Substitutions in a nanobody against an Arthrobacter WGR domain-containing protein

The surface that this nanobody covered on its target, a WGR domain-containing protein from Arthrobacter, was built around beta strands, with helices and loops at the margins. Acidic side chains lay there beside aromatic and aliphatic ones. All structures and binding effects described here, however plausible, were computed rather than measured.

Target sequence: MSITVMYRRDSRGVLHFREAMYDVDSQEFMLTQGKVGNMGTSSASAGVDEAAAEKRFAAFAAKSAELGYAEIAAEEQFWVVAQYALKSAEGTERDRYLEYKARTALASYFSWRGLGSVEESEFAPGKLNIFTLVPDVPRAVKGMLVVLRDANLDFTKLSIGSAPVADTSSWKRRHPLPAKSPFTLD

Starting nanobody: QVQLQESGGGLVQPGSSLRLSCAASGFRGFALRMHWVRQAPGKGPEWVSIIRIPTGKTNYATSVKGRFSISRDNPSKTLYLQMNSLRPEDSAVYYCARNLSKYYNSNPLGGDYYRGQGTQVTVSS

Folding the sequences together gives this model.
């Protein structure tokens, strides 16, 4: 799976995305675009081999640049973490199943809406931390709450925190609100 | 495929300093934890240090604590090991490493991990 995502902020401050994705196994090339946080408009082509996909990625990059889109460097992006309180100090098989279900739900929801990417998870003492890398914190938090509530995955145990990638001292609680304690990863 | 490349080693005298660097490529995202490990001739690998990237928190093996400092430049994604007051027993090939375990405090040497080709540090008079 190869993916390229590019962004543009319009004159009203709204963030837009364009995404190109190629799956070598299915030989499908997919384009998606829209406003970050909204279901994007997609088109797909089947029967695309790797050489044709390379040309399509080049055309996508050129068209995206012409339209004013660019990549957002990771250091200009944000961590948004879905954190579950766990009963054990270390993850159980049930907790690993929770991780799998939550990651799958997040990945599906975020990919269509340009909200960002699901990164690594970790099991810390009494906590499961699922990291996402996102360009827009408020929209990612809203999407995370929607999808994790709809998936019925221990929602009452969920906290959400965020920090700029470039500033490891800036962790903030985003859920539940109002914040009654600092957000910590361990 | 993740690739890690260490640099900055050399031959130095006891009491000297060196700064090792680690460049990473092939990641699709951020590693949450990065390590330094070392291996002296005829010995097994030894864990040296960890940094937890989202918080900047660090820890060290007792043999290097107070002399070595791990850090990471988040914009460039470069990992560093500052080694001060070097001793002959610090002579080894140094590797940066990424642990594959999802458990926060797992030792990378107890499981699967990525490392580069390493950089040689030799401390002798």
């Amino acid at each position: 799976m190869s993916i390229t995502v590019m962004y543009r902020r319009d004159s009203r401050g709204v963030l837009h995305f364009r995404e190109a994705m190629y799956d070598v196994d299915s030989q499908e090339f997919m384009l998606t675009q829209g406003k970050v946080g909204n279901m994007g408009t997609s088109s797909a082509s089947a029967g695309v081999d790797e050489a044709a996909a390379e040309k399509r990625f080049a055309a996508f990059a050129a068209k995206s640049a012409e339209l004013g889109y660019a990549e957002i460097a990771a250091e200009e992006q944000f961590w948004v973490v879905a954190q579950y309180a766990l009963k054990s100090a270390e993850g159980t098989e049930r907790d690993r199943y929770l991780e799998y279900k939550a990651r799958t739900a997040l990945a599906s929801y975020f990919s269509w809406r340009g909200l960002g990417s699901v990164e690594e998870s970790e099991f810390a003492p009494g906590k499961l931390n699922i990291f996402t890398l996102v360009p827009d914190v408020p929209r990612a938090v809203k999407g995370m709450l929607v999808v994790l509530r709809d998936a019925n995955l221990d929602f009452t145990k969920l906290s959400i925190g965020s920090a700029p990638v470039a500033d490891t001292s800036s962790w903030k609680r985003r859920h539940p609100l109002p914040a009654k304690s600092p957000f910590t990863l361990d | 495929q993740v690739q890690l490349q260490e640099s900055g080693g050399g031959l130095v005298q006891p009491g000297s300093s060196l700064r090792l660097s680690c460049a990473a490529s092939g990641f699709r995202g951020f590693a949450l934890r990065m390590h330094w490990v070392r291996q002296a001739p005829g010995k097994g690998p030894e864990w040296v240090s960890i940094i937890r990237i989202p918080t900047g928190k660090t820890n060290y093996a007792t043999s290097v604590k107070g002399r070595f400092s791990i850090s990471r430049d988040n914009p460039s994604k470069t990992l560093y090991l500052q080694m001060n007051s070097l001793r002959p027993e610090d002579s080894a090939v140094y590797y940066c490493a990424r642990n594959l375990s999802k458990y926060y405090n797992s030792n990378p040497l107890g499981g699967d991990y990525y490392r580069g080709q390493g950089t040689q540090v030799t401390v002798s008079s």

Residues are numbered sequentially along each chain, not by an antibody scheme. Each mutant was compared with its parent, the best design up to that point.

The first mutant combined Arg28Lys and Leu32Phe in CDR1. Arg28 grazed the target's Ile3 and Glu119, while Leu32 rested against its Glu120, Glu122 and Phe131. With these substitutions, the predicted association deteriorated sharply. No reliable bound structure emerged, and neither change could be blamed separately.

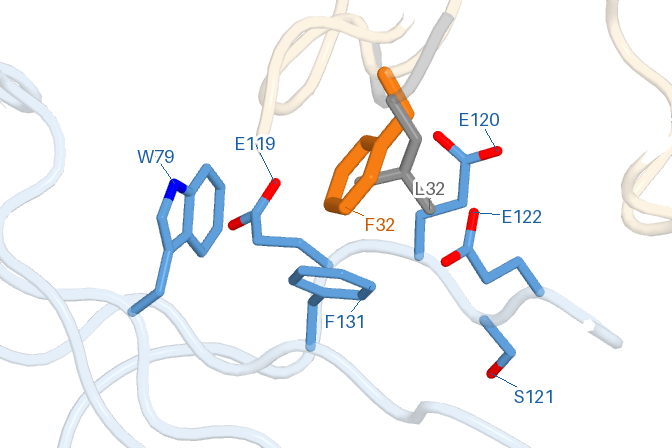
Leu32Phe, with the old side chain in gray, the new one in orange, and target residues including Glu120, Glu122 and Phe131 in blue. The close-ups each come from a single predicted structure, whose polar contacts are dashed; the text counts only contacts that most of the models share.

Leu32Tyr replaced the same leucine on its own. Carrying it, the binder was predicted to be severely impaired relative to the parent. It could not be placed with confidence, perhaps because an aromatic ring was too bulky for the leucine's space.

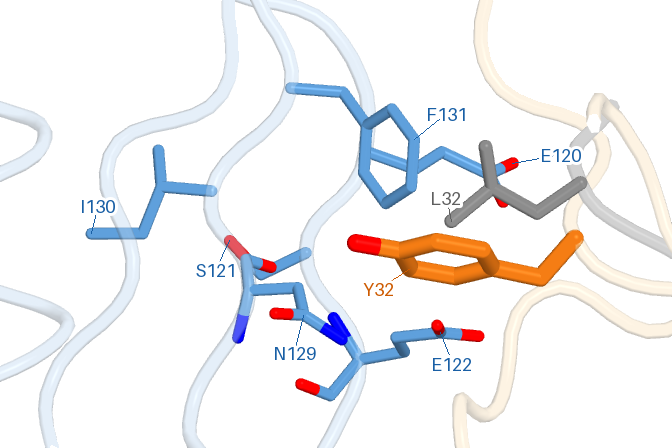
Leu32Tyr beside the target's Glu120, Glu122 and Phe131.

Asn99Asp and Gly110Glu altered CDR3 residues that had no lasting contact with the target. Predicted binding with the pair improved greatly, and this mutant became the parent. Neither new residue engaged the target steadily, and the binder's Arg52 lost its salt bridges to the target's Glu122 and Asp186. The contacts did not explain the gain, and neither substitution was tested alone.

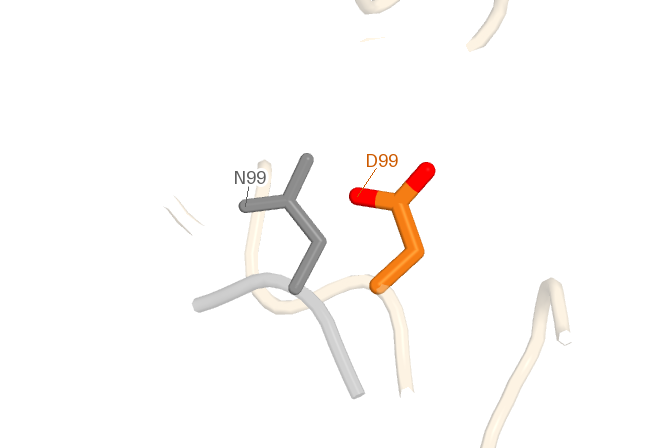
Asn99Asp, with no target residue near enough to be drawn.

Leu32Phe was then tried singly in the new parent, where the leucine still lay against the target's Glu120, Glu122 and Phe131. In computed binding, this mutant was much impaired. It gave no dependable complex, again suggesting too little room for a ring.

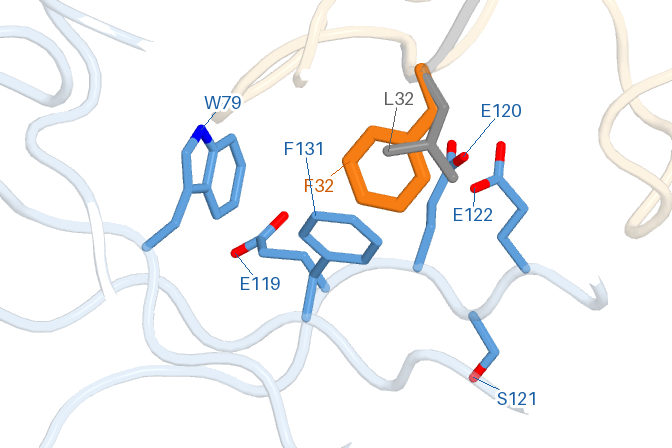
Leu32Phe among the target's Trp79, Glu120, Glu122 and Phe131.

Gly29Phe replaced a CDR1 glycine that brushed the target's Glu119. The binder bearing it was predicted to stick far less well than the parent. No clear binding mode was found. The large side chain may have clashed, or the loop may have needed glycine's backbone freedom.

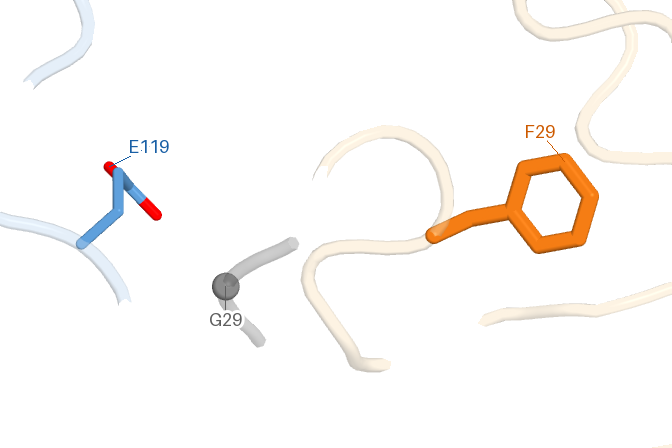
Gly29Phe near the target's Glu119.

Ile53Leu changed a CDR2 residue in only faint contact with the target's Thr168. With it, the modelled association weakened. Leucine made the same marginal contact, and the binder's Arg52 recovered its salt bridges, so the contacts offered no reason for the decline.

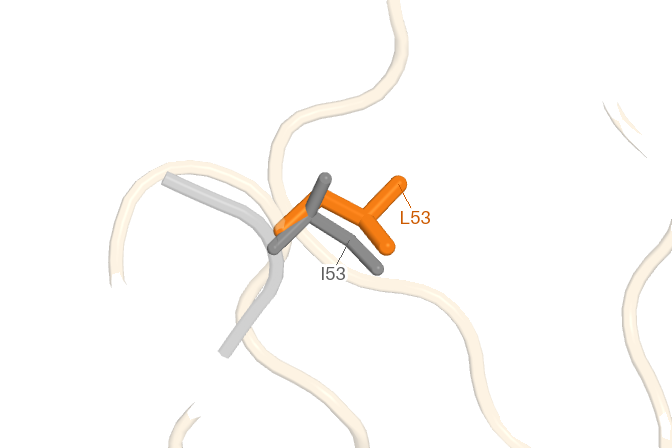
Ile53Leu, with no target residue close enough to show.

Tyr104His altered a CDR3 tyrosine that leaned on the target's Glu122, Ala124 and Asp186 and shared a backbone hydrogen bond with its Phe123. Carrying histidine, the binder was greatly impaired in predicted binding. The backbone bond and Ala124 contact survived, and the ring reached the target's Pro125, but it no longer packed against the acidic residues. The smaller ring probably covered this patch less well, a loss that the returning Arg52 bridges did not offset.

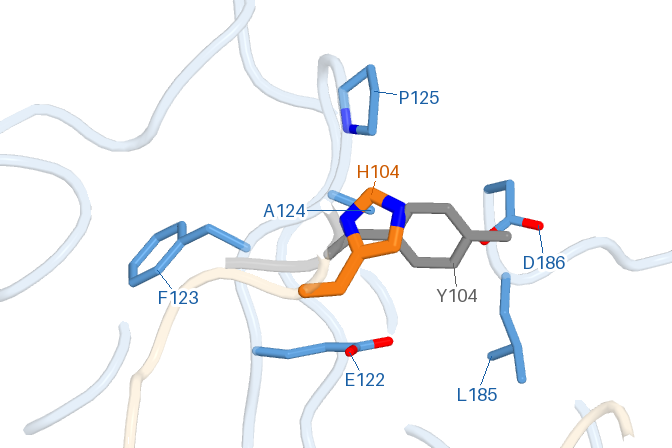
Tyr104His with the target's Glu122, Phe123, Ala124, Pro125 and Asp186.

Ile53Met revisited the isoleucine that skimmed the target's Thr168. Computed binding with methionine worsened. The light touch remained and the binder's Arg52 bridges returned, while its Tyr104 slipped off the target's Glu122. Since leucine had also fallen short, isoleucine's branching next to the backbone may have helped shape CDR2.

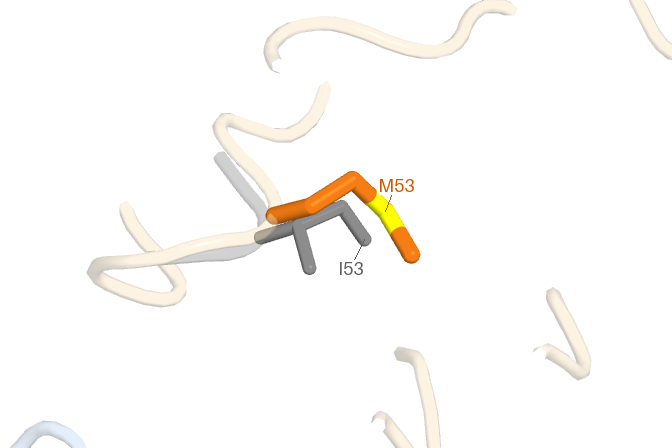
Ile53Met, with no target residue within drawing distance.

Lys57Thr replaced a CDR2 lysine that formed a salt bridge with the target's Asp186. In terms of predicted binding, the mutant was impaired. Threonine made no persistent contact, and the binder's Tyr104 left the target's Glu122, although Arg52 regained its bridges and met the target's Leu185. A short, neutral side chain presumably could not replace lysine's reach and charge.

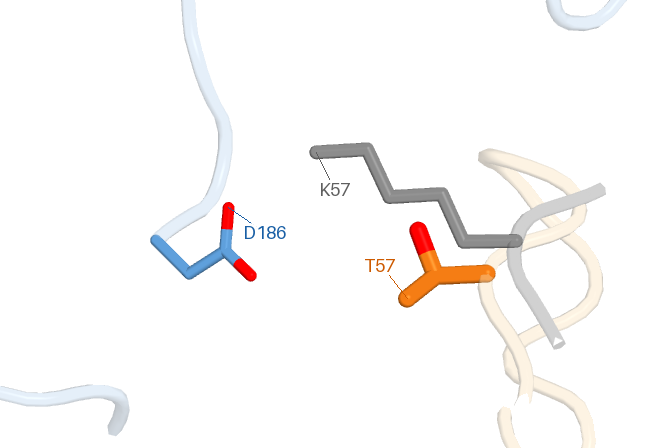
Lys57Thr opposite the target's Asp186.

Leu32Arg and Tyr104Ala came together, changing the leucine on the target's Glu120, Glu122 and Phe131 and the tyrosine on its Glu122, Ala124 and Asp186. The binder bearing both was expected to hold the target far more weakly than the parent. Its position could not be reliably modelled. Crowding by arginine, loss of the ring, or both could have been responsible.

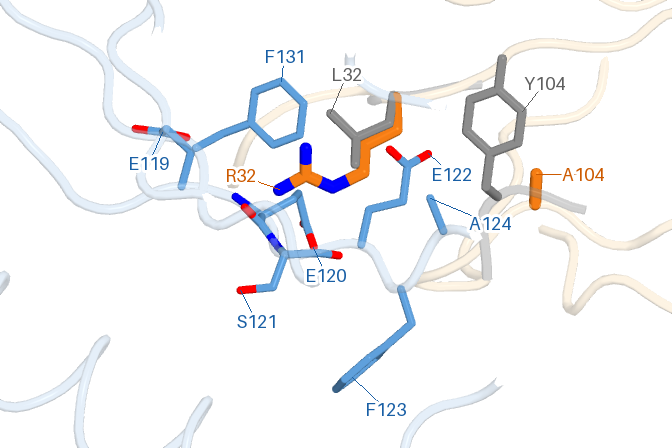
Leu32Arg and Tyr104Ala with the target's Glu120, Glu122, Ala124 and Phe131.

Pro54Asn exchanged a CDR2 proline that sat against the target's Phe131 and hydrogen-bonded through its backbone to the target's Trp171. With asparagine, the predicted association fell off steeply. No convincing complex formed, plausibly because a flexible polar residue supplied neither proline's rigidity nor its nonpolar surface.

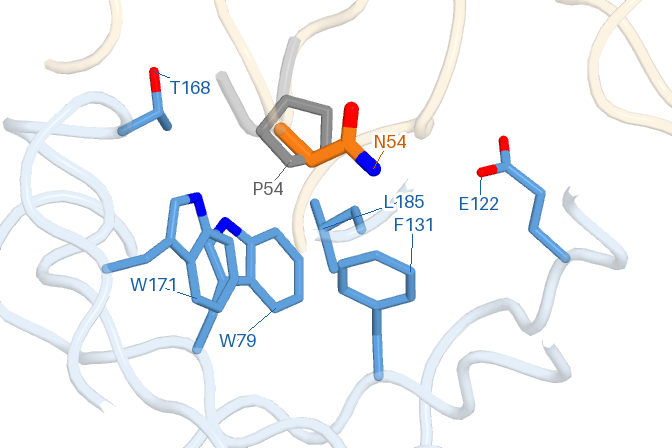
Pro54Asn near the target's Trp79, Phe131 and Trp171.

Tyr103Val replaced a CDR3 tyrosine that hydrogen-bonded to the target's Arg96 and lay on its Phe123. Carrying valine, the binder was computed to bind less well than the parent. Valine gave up these interactions and touched the target's Glu90 instead. It was probably too short to cover Phe123, and it had no hydroxyl to offer Arg96.

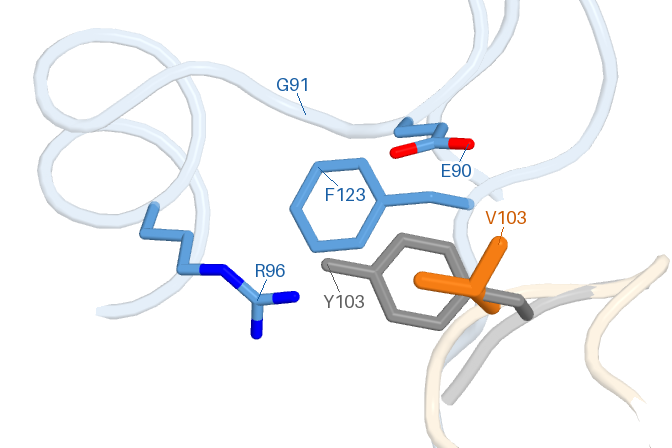
Tyr103Val with the target's Glu90, Arg96 and Phe123.

Arg33Tyr changed the CDR1 arginine that was salt-bridged to the target's Glu122. Predicted binding with tyrosine worsened drastically. The model settled on no trustworthy arrangement, consistent with a need for positive charge opposite this glutamate.

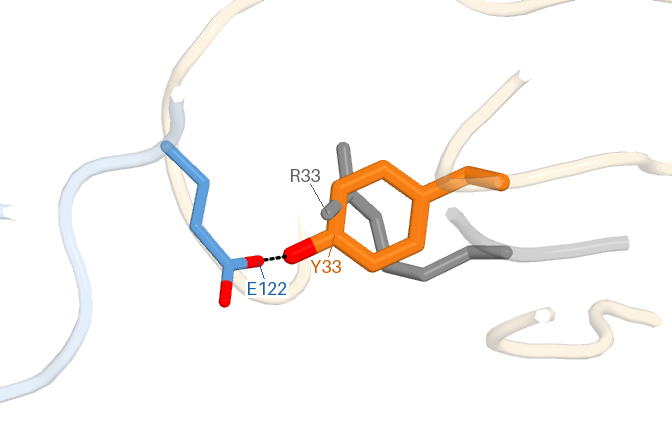
Arg33Tyr facing the target's Glu122.

Thr55Leu altered a CDR2 threonine that lightly touched the target's Thr168, Trp171 and Leu185. In modelled binding, the mutant was heavily impaired. Leucine pressed more closely on Trp171 and Leu185, but the binder's neighboring Pro54 traded its backbone hydrogen bond to Trp171 for one to Thr168. The extra bulk may have pushed the loop out of its preferred position.

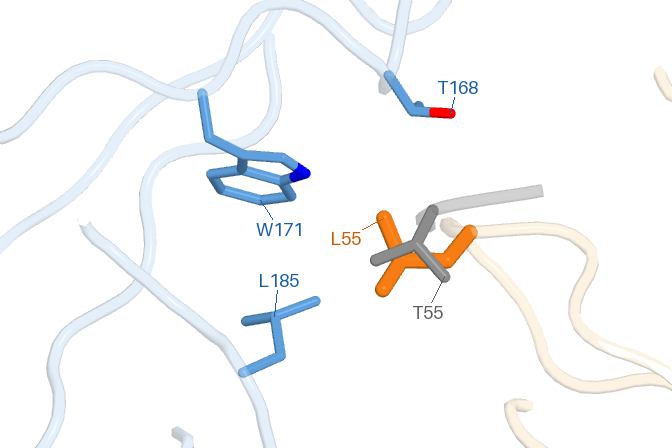
Thr55Leu beside the target's Thr168, Trp171 and Leu185.

Tyr104Phe removed the hydroxyl from the ring lying on the target's Glu122, Ala124 and Asp186. The binder bearing it was predicted to stick much less well than the parent. Phenylalanine kept the backbone bond and most of the packing, and added the target's Pro125, but like histidine it lost Glu122. The hydroxyl seemed to matter in these acidic surroundings, although it made no steady hydrogen bond to the target in the parent.

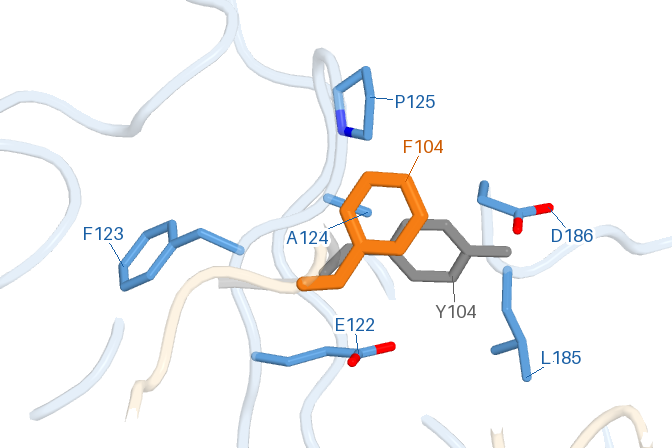
Tyr104Phe with the target's Glu122, Ala124, Pro125 and Asp186.

Phe30Ile replaced a CDR1 residue that nestled against the target's Ala74, Trp79 and Leu133, with a backbone hydrogen bond to its Glu119. With isoleucine, the predicted association improved, and the substitution was carried forward. Isoleucine kept Ala74 and Trp79, exchanged Leu133 for the target's Val165, and lost the hydrogen bond. A compact branched side chain apparently fitted this hydrophobic patch better.

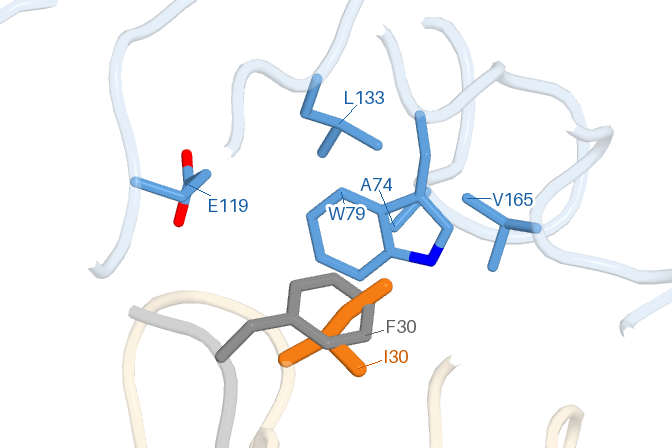
Phe30Ile among the target's Ala74, Trp79, Leu133 and Val165.

Ala31Pro changed the adjacent alanine, which had no stable contact with the target. Carrying proline, the binder was improved in predicted binding and became the parent. Proline only grazed the target's Glu120, so the benefit more likely came from stiffening CDR1 between Ile30 and Leu32.

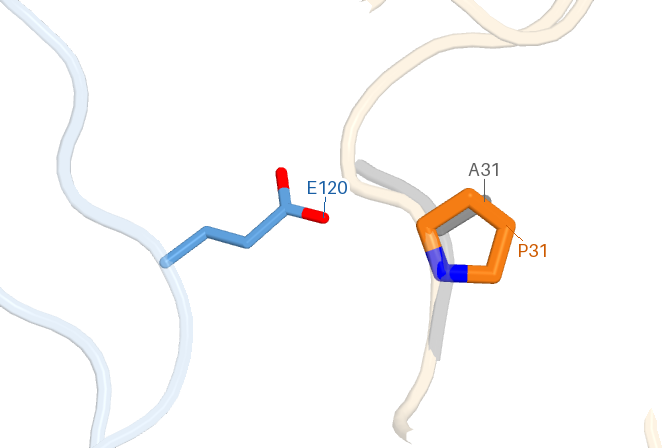
Ala31Pro near the target's Glu120.

Tyr103Lys and Tyr104Trp were made together. Tyr103 engaged the target's Arg96 and Phe123, and Tyr104 rested on its Glu122, Ala124 and Asp186. Computed binding with the pair worsened. Tryptophan preserved its predecessor's contacts and added the target's Pro125, whereas lysine lost the Arg96 bond and merely brushed the target's Glu90 and Phe123. That pointed toward position 103, though the two effects were not separated.

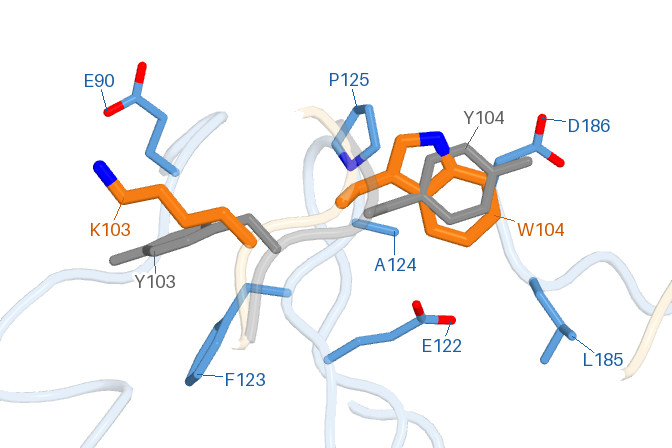
Tyr103Lys and Tyr104Trp with the target's Glu90, Glu122, Phe123, Pro125 and Asp186.

The best design carried Phe30Ile, Ala31Pro, Asn99Asp and Gly110Glu, and was predicted to bind far better than the starting nanobody.

Final sequence: QVQLQESGGGLVQPGSSLRLSCAASGFRGIPLRMHWVRQAPGKGPEWVSIIRIPTGKTNYATSVKGRFSISRDNPSKTLYLQMNSLRPEDSAVYYCARDLSKYYNSNPLEGDYYRGQGTQVTVSS

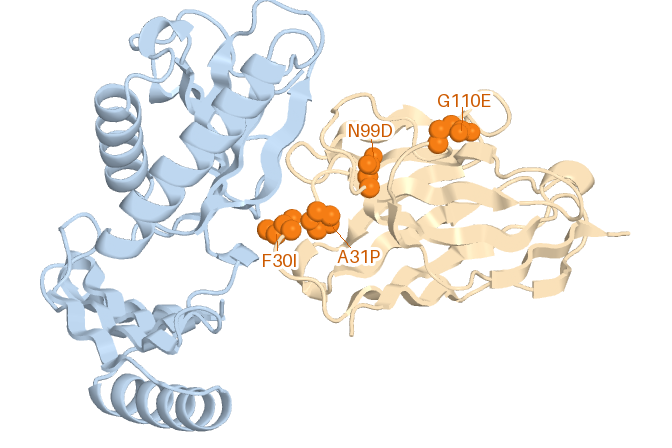
The final complex, with the target in pale blue, the binder in pale orange, and the side chains that differ from the start as orange spheres.

Overall, the predictions favored a binder that met the target's acidic residues with well-placed positive charges: binder Arg33 against Glu122, Lys57 against Asp186 and, though never varied, Arg98 against Glu120 and Lys102 against Glu99. They favored compact nonpolar residues, the binder's Ile30, Leu32 and Pro54, over the surface around the target's Trp79 and Phe131, and tyrosines at binder positions 103 and 104 along the strand containing its Phe123. Away from the main contacts, they preferred the binder's Gly29, Pro31 and Ile53, and Asp99 paired with Glu110.

They disfavored aromatic rings at binder positions 29, 32 and 33, leucine at 55, and trimming either contact tyrosine. Extra contacts were no guarantee of stronger predicted binding, since the binder's Arg52 salt bridges reappeared in several poorer mutants and were absent from the best design.